An antibody Fv against a glutaredoxin domain

A cysteine near the start of a helix, with a second cysteine three residues before it, is the landmark of this target, a glutaredoxin domain-containing protein from Bacillaceae. The binder is an antibody Fv, numbered sequentially along each chain. All structures and outcomes here are computed, with each change judged by predicting the complex rather than by experiment.

Target sequence: MENQVVVYISDACEECERMVALLDKEDVEYKLKNISENKQHLHDLQKEHIYATPALLIKGKKVLGYQEQRIKQLLMRL

Starting design: VH: EVQLQESGPGLAKPSQTLSLTCSVTGSSITSNVWNWIRKFPGNKLEYMGYILFAGGTNYNPSLKSQISITRDTSKNHYYLQLNSVTTEDTATYYCARKGLTKSLLDVWGTGTTVTVSS VL: DIVLTQSPASLPVSLGQRATISCRASKSLSLDGDYYLHWYQQKPGQPPKPLIYLASKLESGVPARFSGSGSGTDFTLNIHPVEEEDAATYYCQHYFGGRLTFGGGTKLEIK

The first mutant, heavy-chain F53Y, comes out behind the starting design in the prediction. It adds a hydroxyl to a ring in CDR-H2, but neither version docks convincingly, so no contact explains the loss.

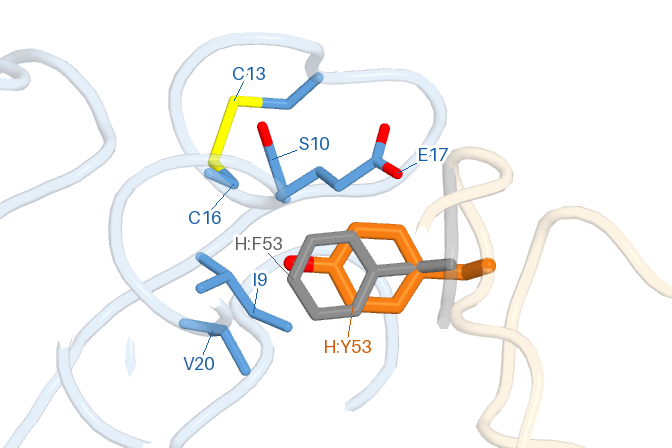
Heavy-chain F53Y with target C13, C16 and E17, showing the old side chain in gray, the new in orange and target residues in blue. Each close-up shows one of several predicted models, with close polar atoms joined by dashes; the text counts only contacts that most of the models share.

With heavy-chain S27D plus light-chain Y36F+F96L+R99F, the modelled interaction gets weaker. The changes add an acid to CDR-H1 and take a positive charge from CDR-L3, and the placement of the Fv remains uncertain.

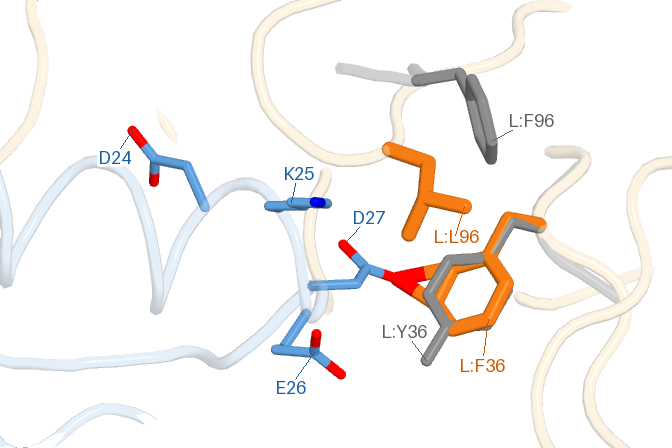
Light-chain Y36F+F96L with target D24 to D27, the old binder overlaid on the new pose.

Heavy-chain S27N+N32V+L52K also comes out behind. These changes in CDR-H1 and CDR-H2 yield no reliable pose to interpret, and the starting design stays.

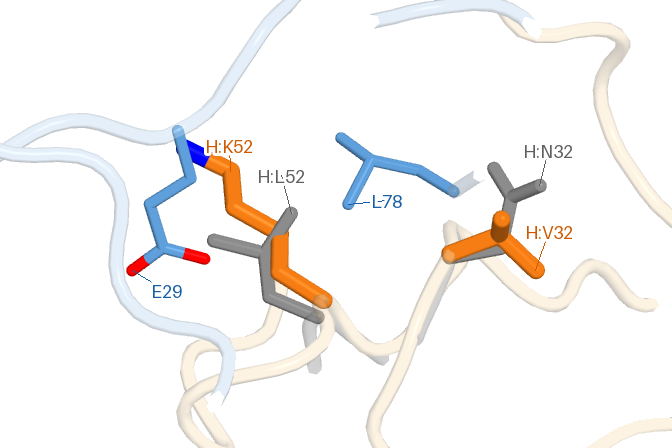
Heavy-chain N32V+L52K with target E29 and L78, the old binder overlaid on the new pose.

Light-chain Y95K makes the modelled interaction much stronger. The Fv now settles on the target, and the CDR-L3 lysine forms a salt bridge with target D24 on the helix. A flexible, positive side chain suits this acidic surface and probably fixes the orientation in a way tyrosine cannot. This mutant becomes the best design so far.

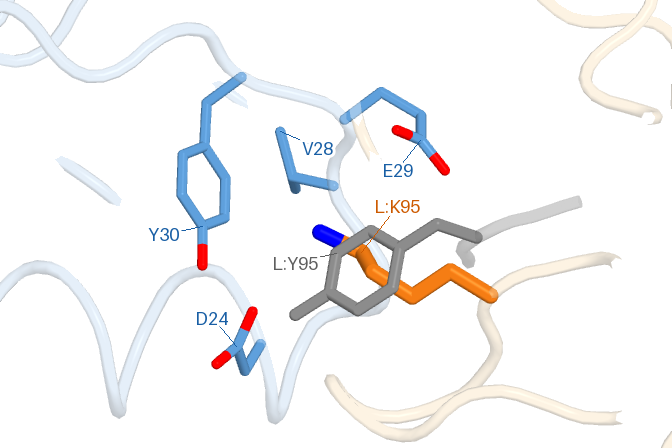
Light-chain Y95K with target D24, V28, E29 and Y30.

Heavy-chain A54G falls far behind in the prediction. The CDR-H2 alanine rests against target E14 and E17 and hydrogen-bonds to E17 through its backbone; with glycine, the model no longer places the Fv reliably. In this setting, the methyl group may supply needed packing or restrain the loop.

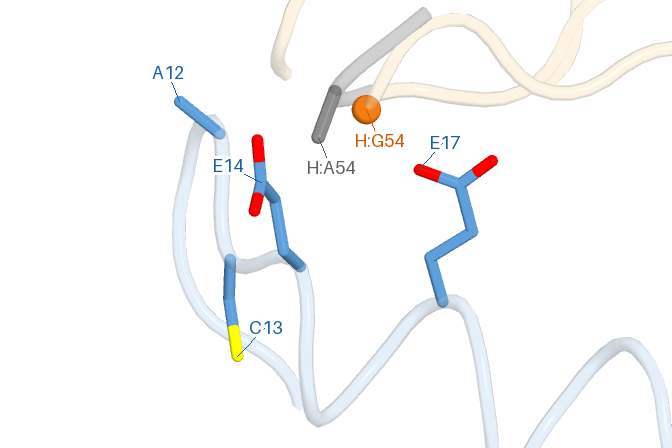
Heavy-chain A54G with target A12, C13, E14 and E17.

For heavy-chain G55S+G56P+T101I plus light-chain D32H, the modelled interaction is much weaker. Both CDR-H2 glycines offer backbone hydrogen bonds to target E17, while heavy-chain T101 grazes target K31 and light-chain D32 lies against target N3. The mutant has no dependable pose. Proline lacks an amide hydrogen to give a carboxylate, which makes it a suspect, though no change is tested alone.

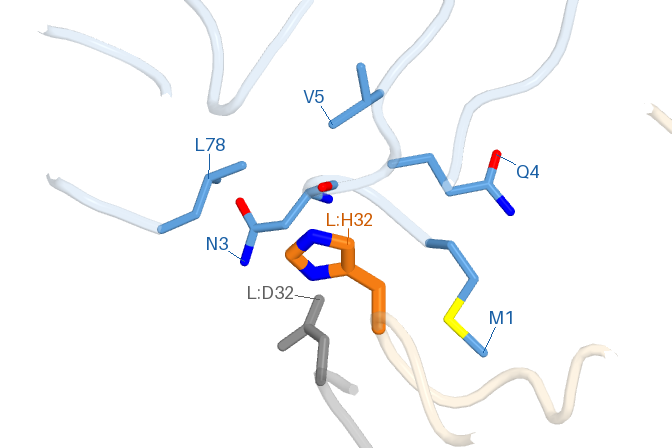
Light-chain D32H with target N3, Q4 and V5.

Heavy-chain F53Y+N58Y plus light-chain L31F comes out behind. The Fv docks differently: heavy-chain residue 53 leaves target I9, C16, E17 and V20 for the backbone of D27 and V28, and heavy-chain residue 58 loses its faint touch on target D24. Light-chain residue 31 moves from target E29 to Q73, L74 and R77. With the whole interface relocated, little can be said about each change.

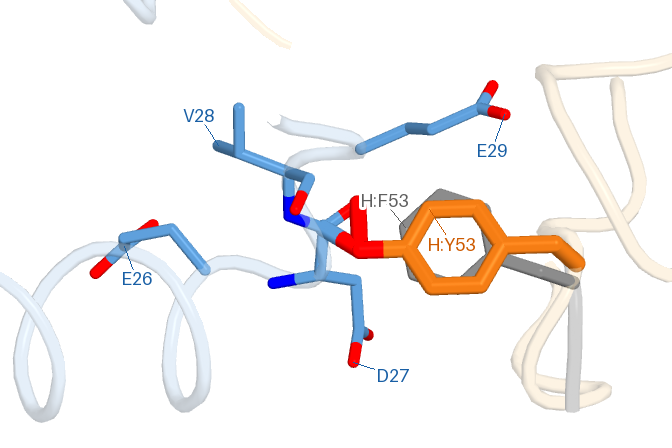
Heavy-chain F53Y with target E26 to E29, the old binder overlaid on the new pose.

The modelled interaction gets stronger with heavy-chain A54G+G56S+L104G plus light-chain L31F, and all four changes are kept. In CDR-L1, where leucine meets only target E29, the broader phenylalanine covers Q4, E29, Y30 and K31. Heavy-chain S56 keeps the backbone bond to target E17 and adds one from its hydroxyl, while heavy-chain G54 keeps its backbone bond but loses the alanine's packing. Heavy-chain residue 104 has no lasting contact in either form.

The pose also shifts, bringing heavy-chain Y50 onto target D24 and releasing CDR-H1 from target A12 and N34. A54G, costly alone, is tolerated in this company, perhaps because the added contacts make up for the missing methyl.

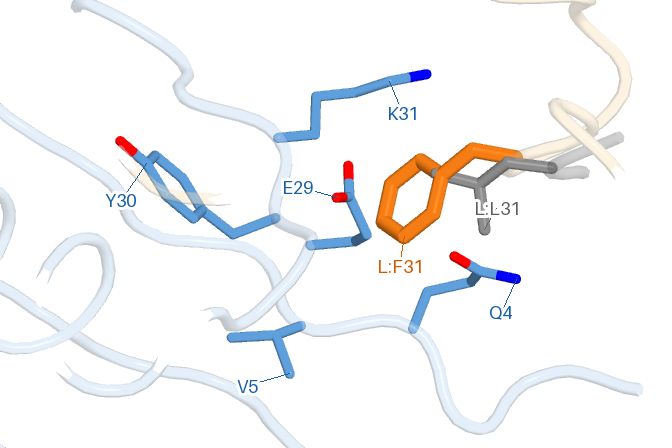
Light-chain L31F with target Q4, E29, Y30 and K31, the old binder overlaid on the new pose.

Heavy-chain V33A+N58Y comes out ahead in the prediction and is carried forward. The CDR-H2 asparagine only brushes target D24 and K25, whereas tyrosine packs against D24; residue 33 in CDR-H1 stays off the target. Light-chain D34 gains a salt bridge to target K31 and light-chain K95 a hydrogen bond to target Y30, though light-chain R99 loses its salt bridge to target D27 and some heavy-chain packing goes. The larger ring plausibly helps in this pose, but V33A may share the credit.

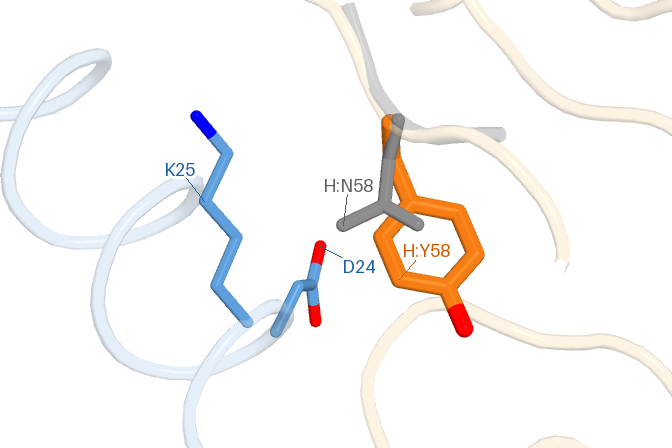
Heavy-chain N58Y with target D24 and K25.

Heavy-chain N32G+F53Y+K98R leaves the modelled interaction about the same and is not adopted. Phenylalanine packs against target C13 and E17, but tyrosine hardly reaches E17, and the hydrogen bonds from heavy-chain G55 and S56 to that glutamate disappear. The CDR-H3 arginine just grazes target D24, and heavy-chain residue 32 makes no lasting contact. The contacts do not explain why these losses cost so little.

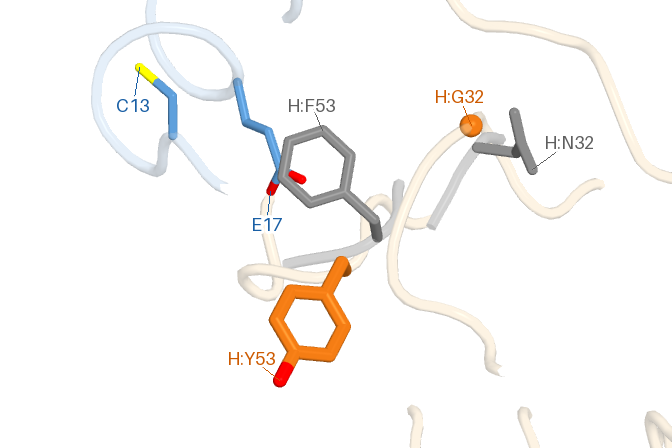
Heavy-chain N32G+F53Y with target C13 and E17.

Heavy-chain L52F plus light-chain F31Y+E59A+K95R comes out far behind. Three of the changes enlarge interface residues: heavy-chain L52 against target E17, light-chain F31 against the patch around target Y30, and light-chain K95 at target D24. Light-chain E59 lies clear of the target. No reliable pose survives, even with the positive charge at position 95 preserved; crowding is a possible cause.

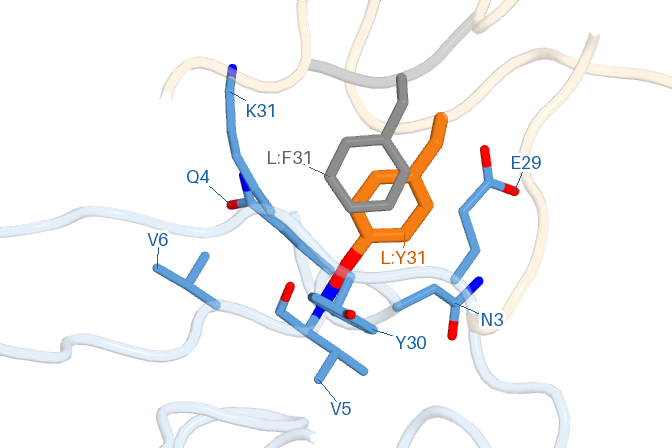
Light-chain F31Y with target Q4, E29, Y30 and K31.

With heavy-chain Y50Q+L52T, the modelled interaction gets much weaker. Tyrosine both packs against target D24 and hydrogen-bonds to it, whereas glutamine finds no steady partner. The Fv adopts another pose, with threonine on target D27 in place of leucine on E17. Smaller, polar side chains apparently fail to hold CDR-H2 along the helix.

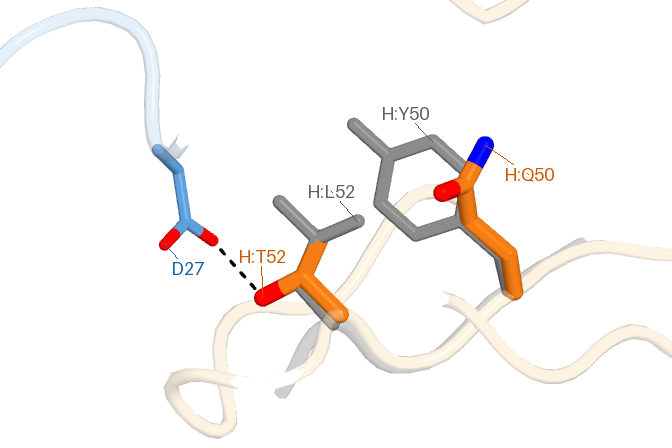
Heavy-chain Y50Q+L52T with target D27, the old binder overlaid on the new pose.

Heavy-chain Y50W+Y58F plus light-chain G97D also lands far behind in the prediction, without a settled pose. Both tyrosines at target D24 lose their hydroxyls, and an acid replaces a CDR-L3 glycine that skims target D24, D27 and V28. Charge repulsion, added bulk and the loss of the heavy-chain Y50 hydrogen bond could each contribute.

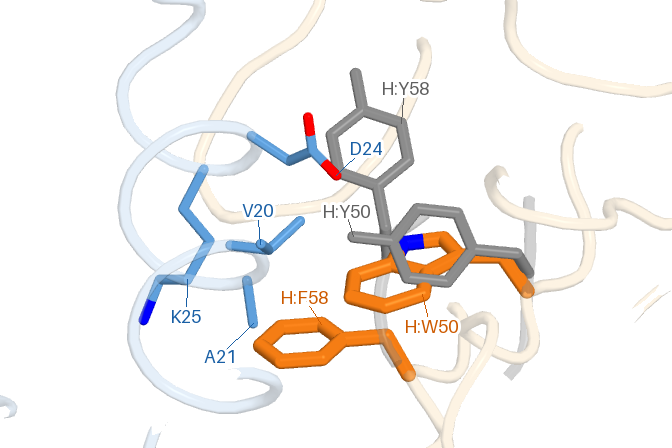
Heavy-chain Y50W+Y58F with target V20, A21, D24 and K25.

Light-chain F31D weakens the modelled interaction. Aspartate trades the ring's packing across target Q4, E29, Y30 and K31 for a hydrogen bond to Q4. New contacts from heavy-chain T101 to target N34 and E37 do not make up the difference, which suggests that this patch rewards broad nonpolar cover.

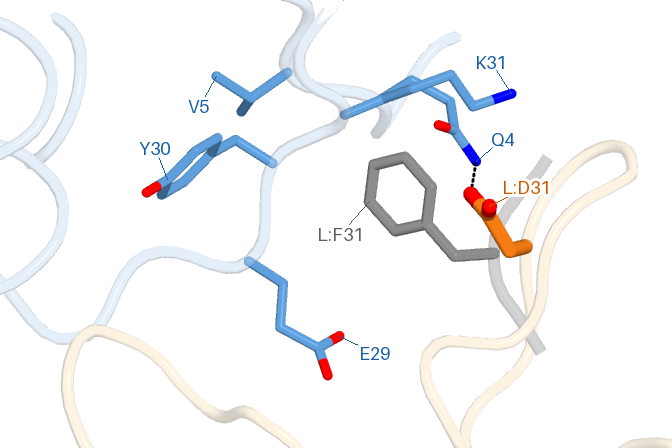
Light-chain F31D with target Q4, E29, Y30 and K31.

Heavy-chain F53Y+K98R+G99R comes out ahead and becomes the best design so far. Here tyrosine keeps the packing on target E17 and hydrogen-bonds to the backbone of C13 and E17, which phenylalanine cannot do. In CDR-H3, R98 only brushes target D24, R99 has no lasting contact, and L100 gains packing on target L32. The earlier mutant with F53Y+K98R differs only in carrying N32G instead of G99R. The gain therefore depends on context, perhaps on loop shape or on added positive charge near an acidic target.

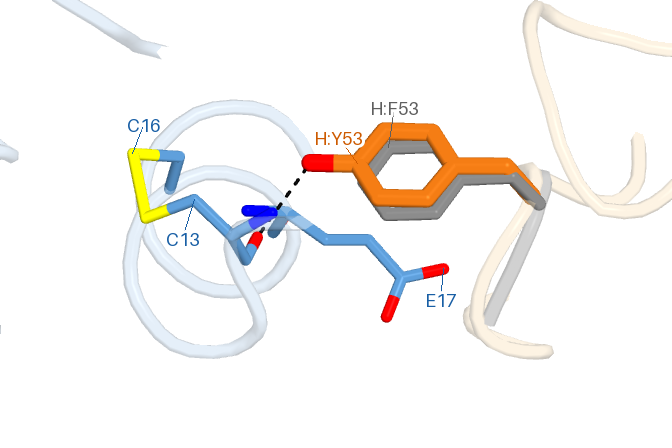
Heavy-chain F53Y with target C13, C16 and E17.

With heavy-chain L100T, the modelled interaction gets weaker. Leucine packs against L32 on a target strand, while the shorter, more polar threonine only skims I9 and L32. Heavy-chain S56 also loses its packing on target E17. This greasy spot seems to need leucine's reach.

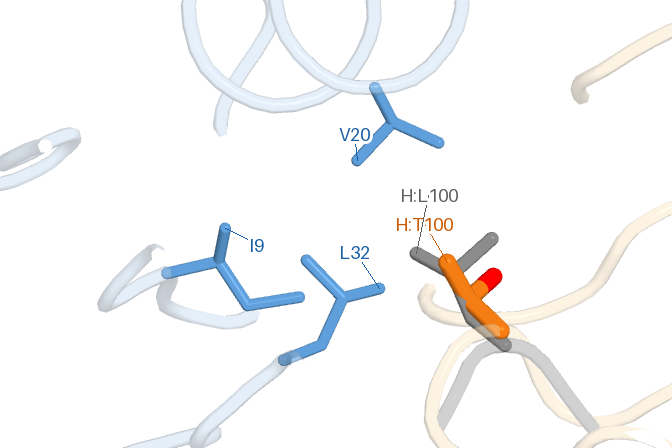
Heavy-chain L100T with target I9, V20 and L32.

The best design overall carries heavy-chain V33A+F53Y+A54G+G56S+N58Y+K98R+G99R+L104G plus light-chain L31F+Y95K. It comes out far ahead of the start, with a confidently predicted interface.

Final design: VH: EVQLQESGPGLAKPSQTLSLTCSVTGSSITSNAWNWIRKFPGNKLEYMGYILYGGSTYYNPSLKSQISITRDTSKNHYYLQLNSVTTEDTATYYCARRRLTKSGLDVWGTGTTVTVSS VL: DIVLTQSPASLPVSLGQRATISCRASKSLSFDGDYYLHWYQQKPGQPPKPLIYLASKLESGVPARFSGSGSGTDFTLNIHPVEEEDAATYYCQHKFGGRLTFGGGTKLEIK

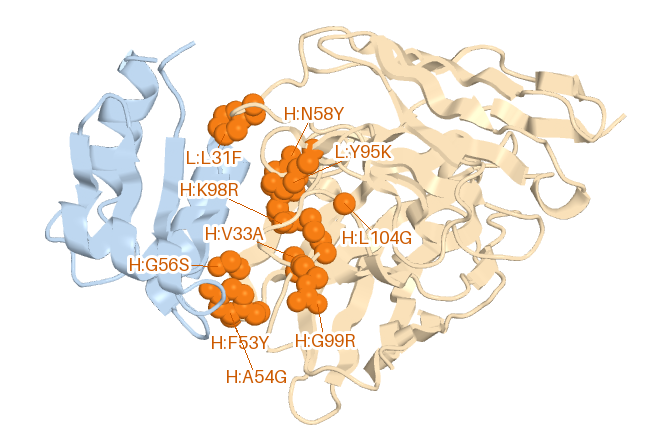
The whole final complex, with the target in pale blue, the binder in pale orange and side chains that differ from the start as orange spheres.

The predictions favor a binder that grips two acids on the target's helix. At D24, they favor lysine at light-chain 95 for a salt bridge, tyrosine at heavy-chain 50 for hydrogen bonding and packing, and probably another tyrosine at heavy-chain 58. At E17, they favor the backbone and serine hydroxyl of heavy-chain G54, G55 and S56, flanked by L52 and, in the right context, Y53. Beyond the helix, they favor phenylalanine at light-chain 31 over the patch around target Y30 and leucine at heavy-chain 100 against target L32.

Small polar replacements at those last two positions are predicted to weaken binding, as is shrinking heavy-chain Y50 and L52 together. Proline in the loop at target E17, an acid near target D24 and bulkier versions of the contact residues are also worth avoiding, although that evidence comes only from combined changes.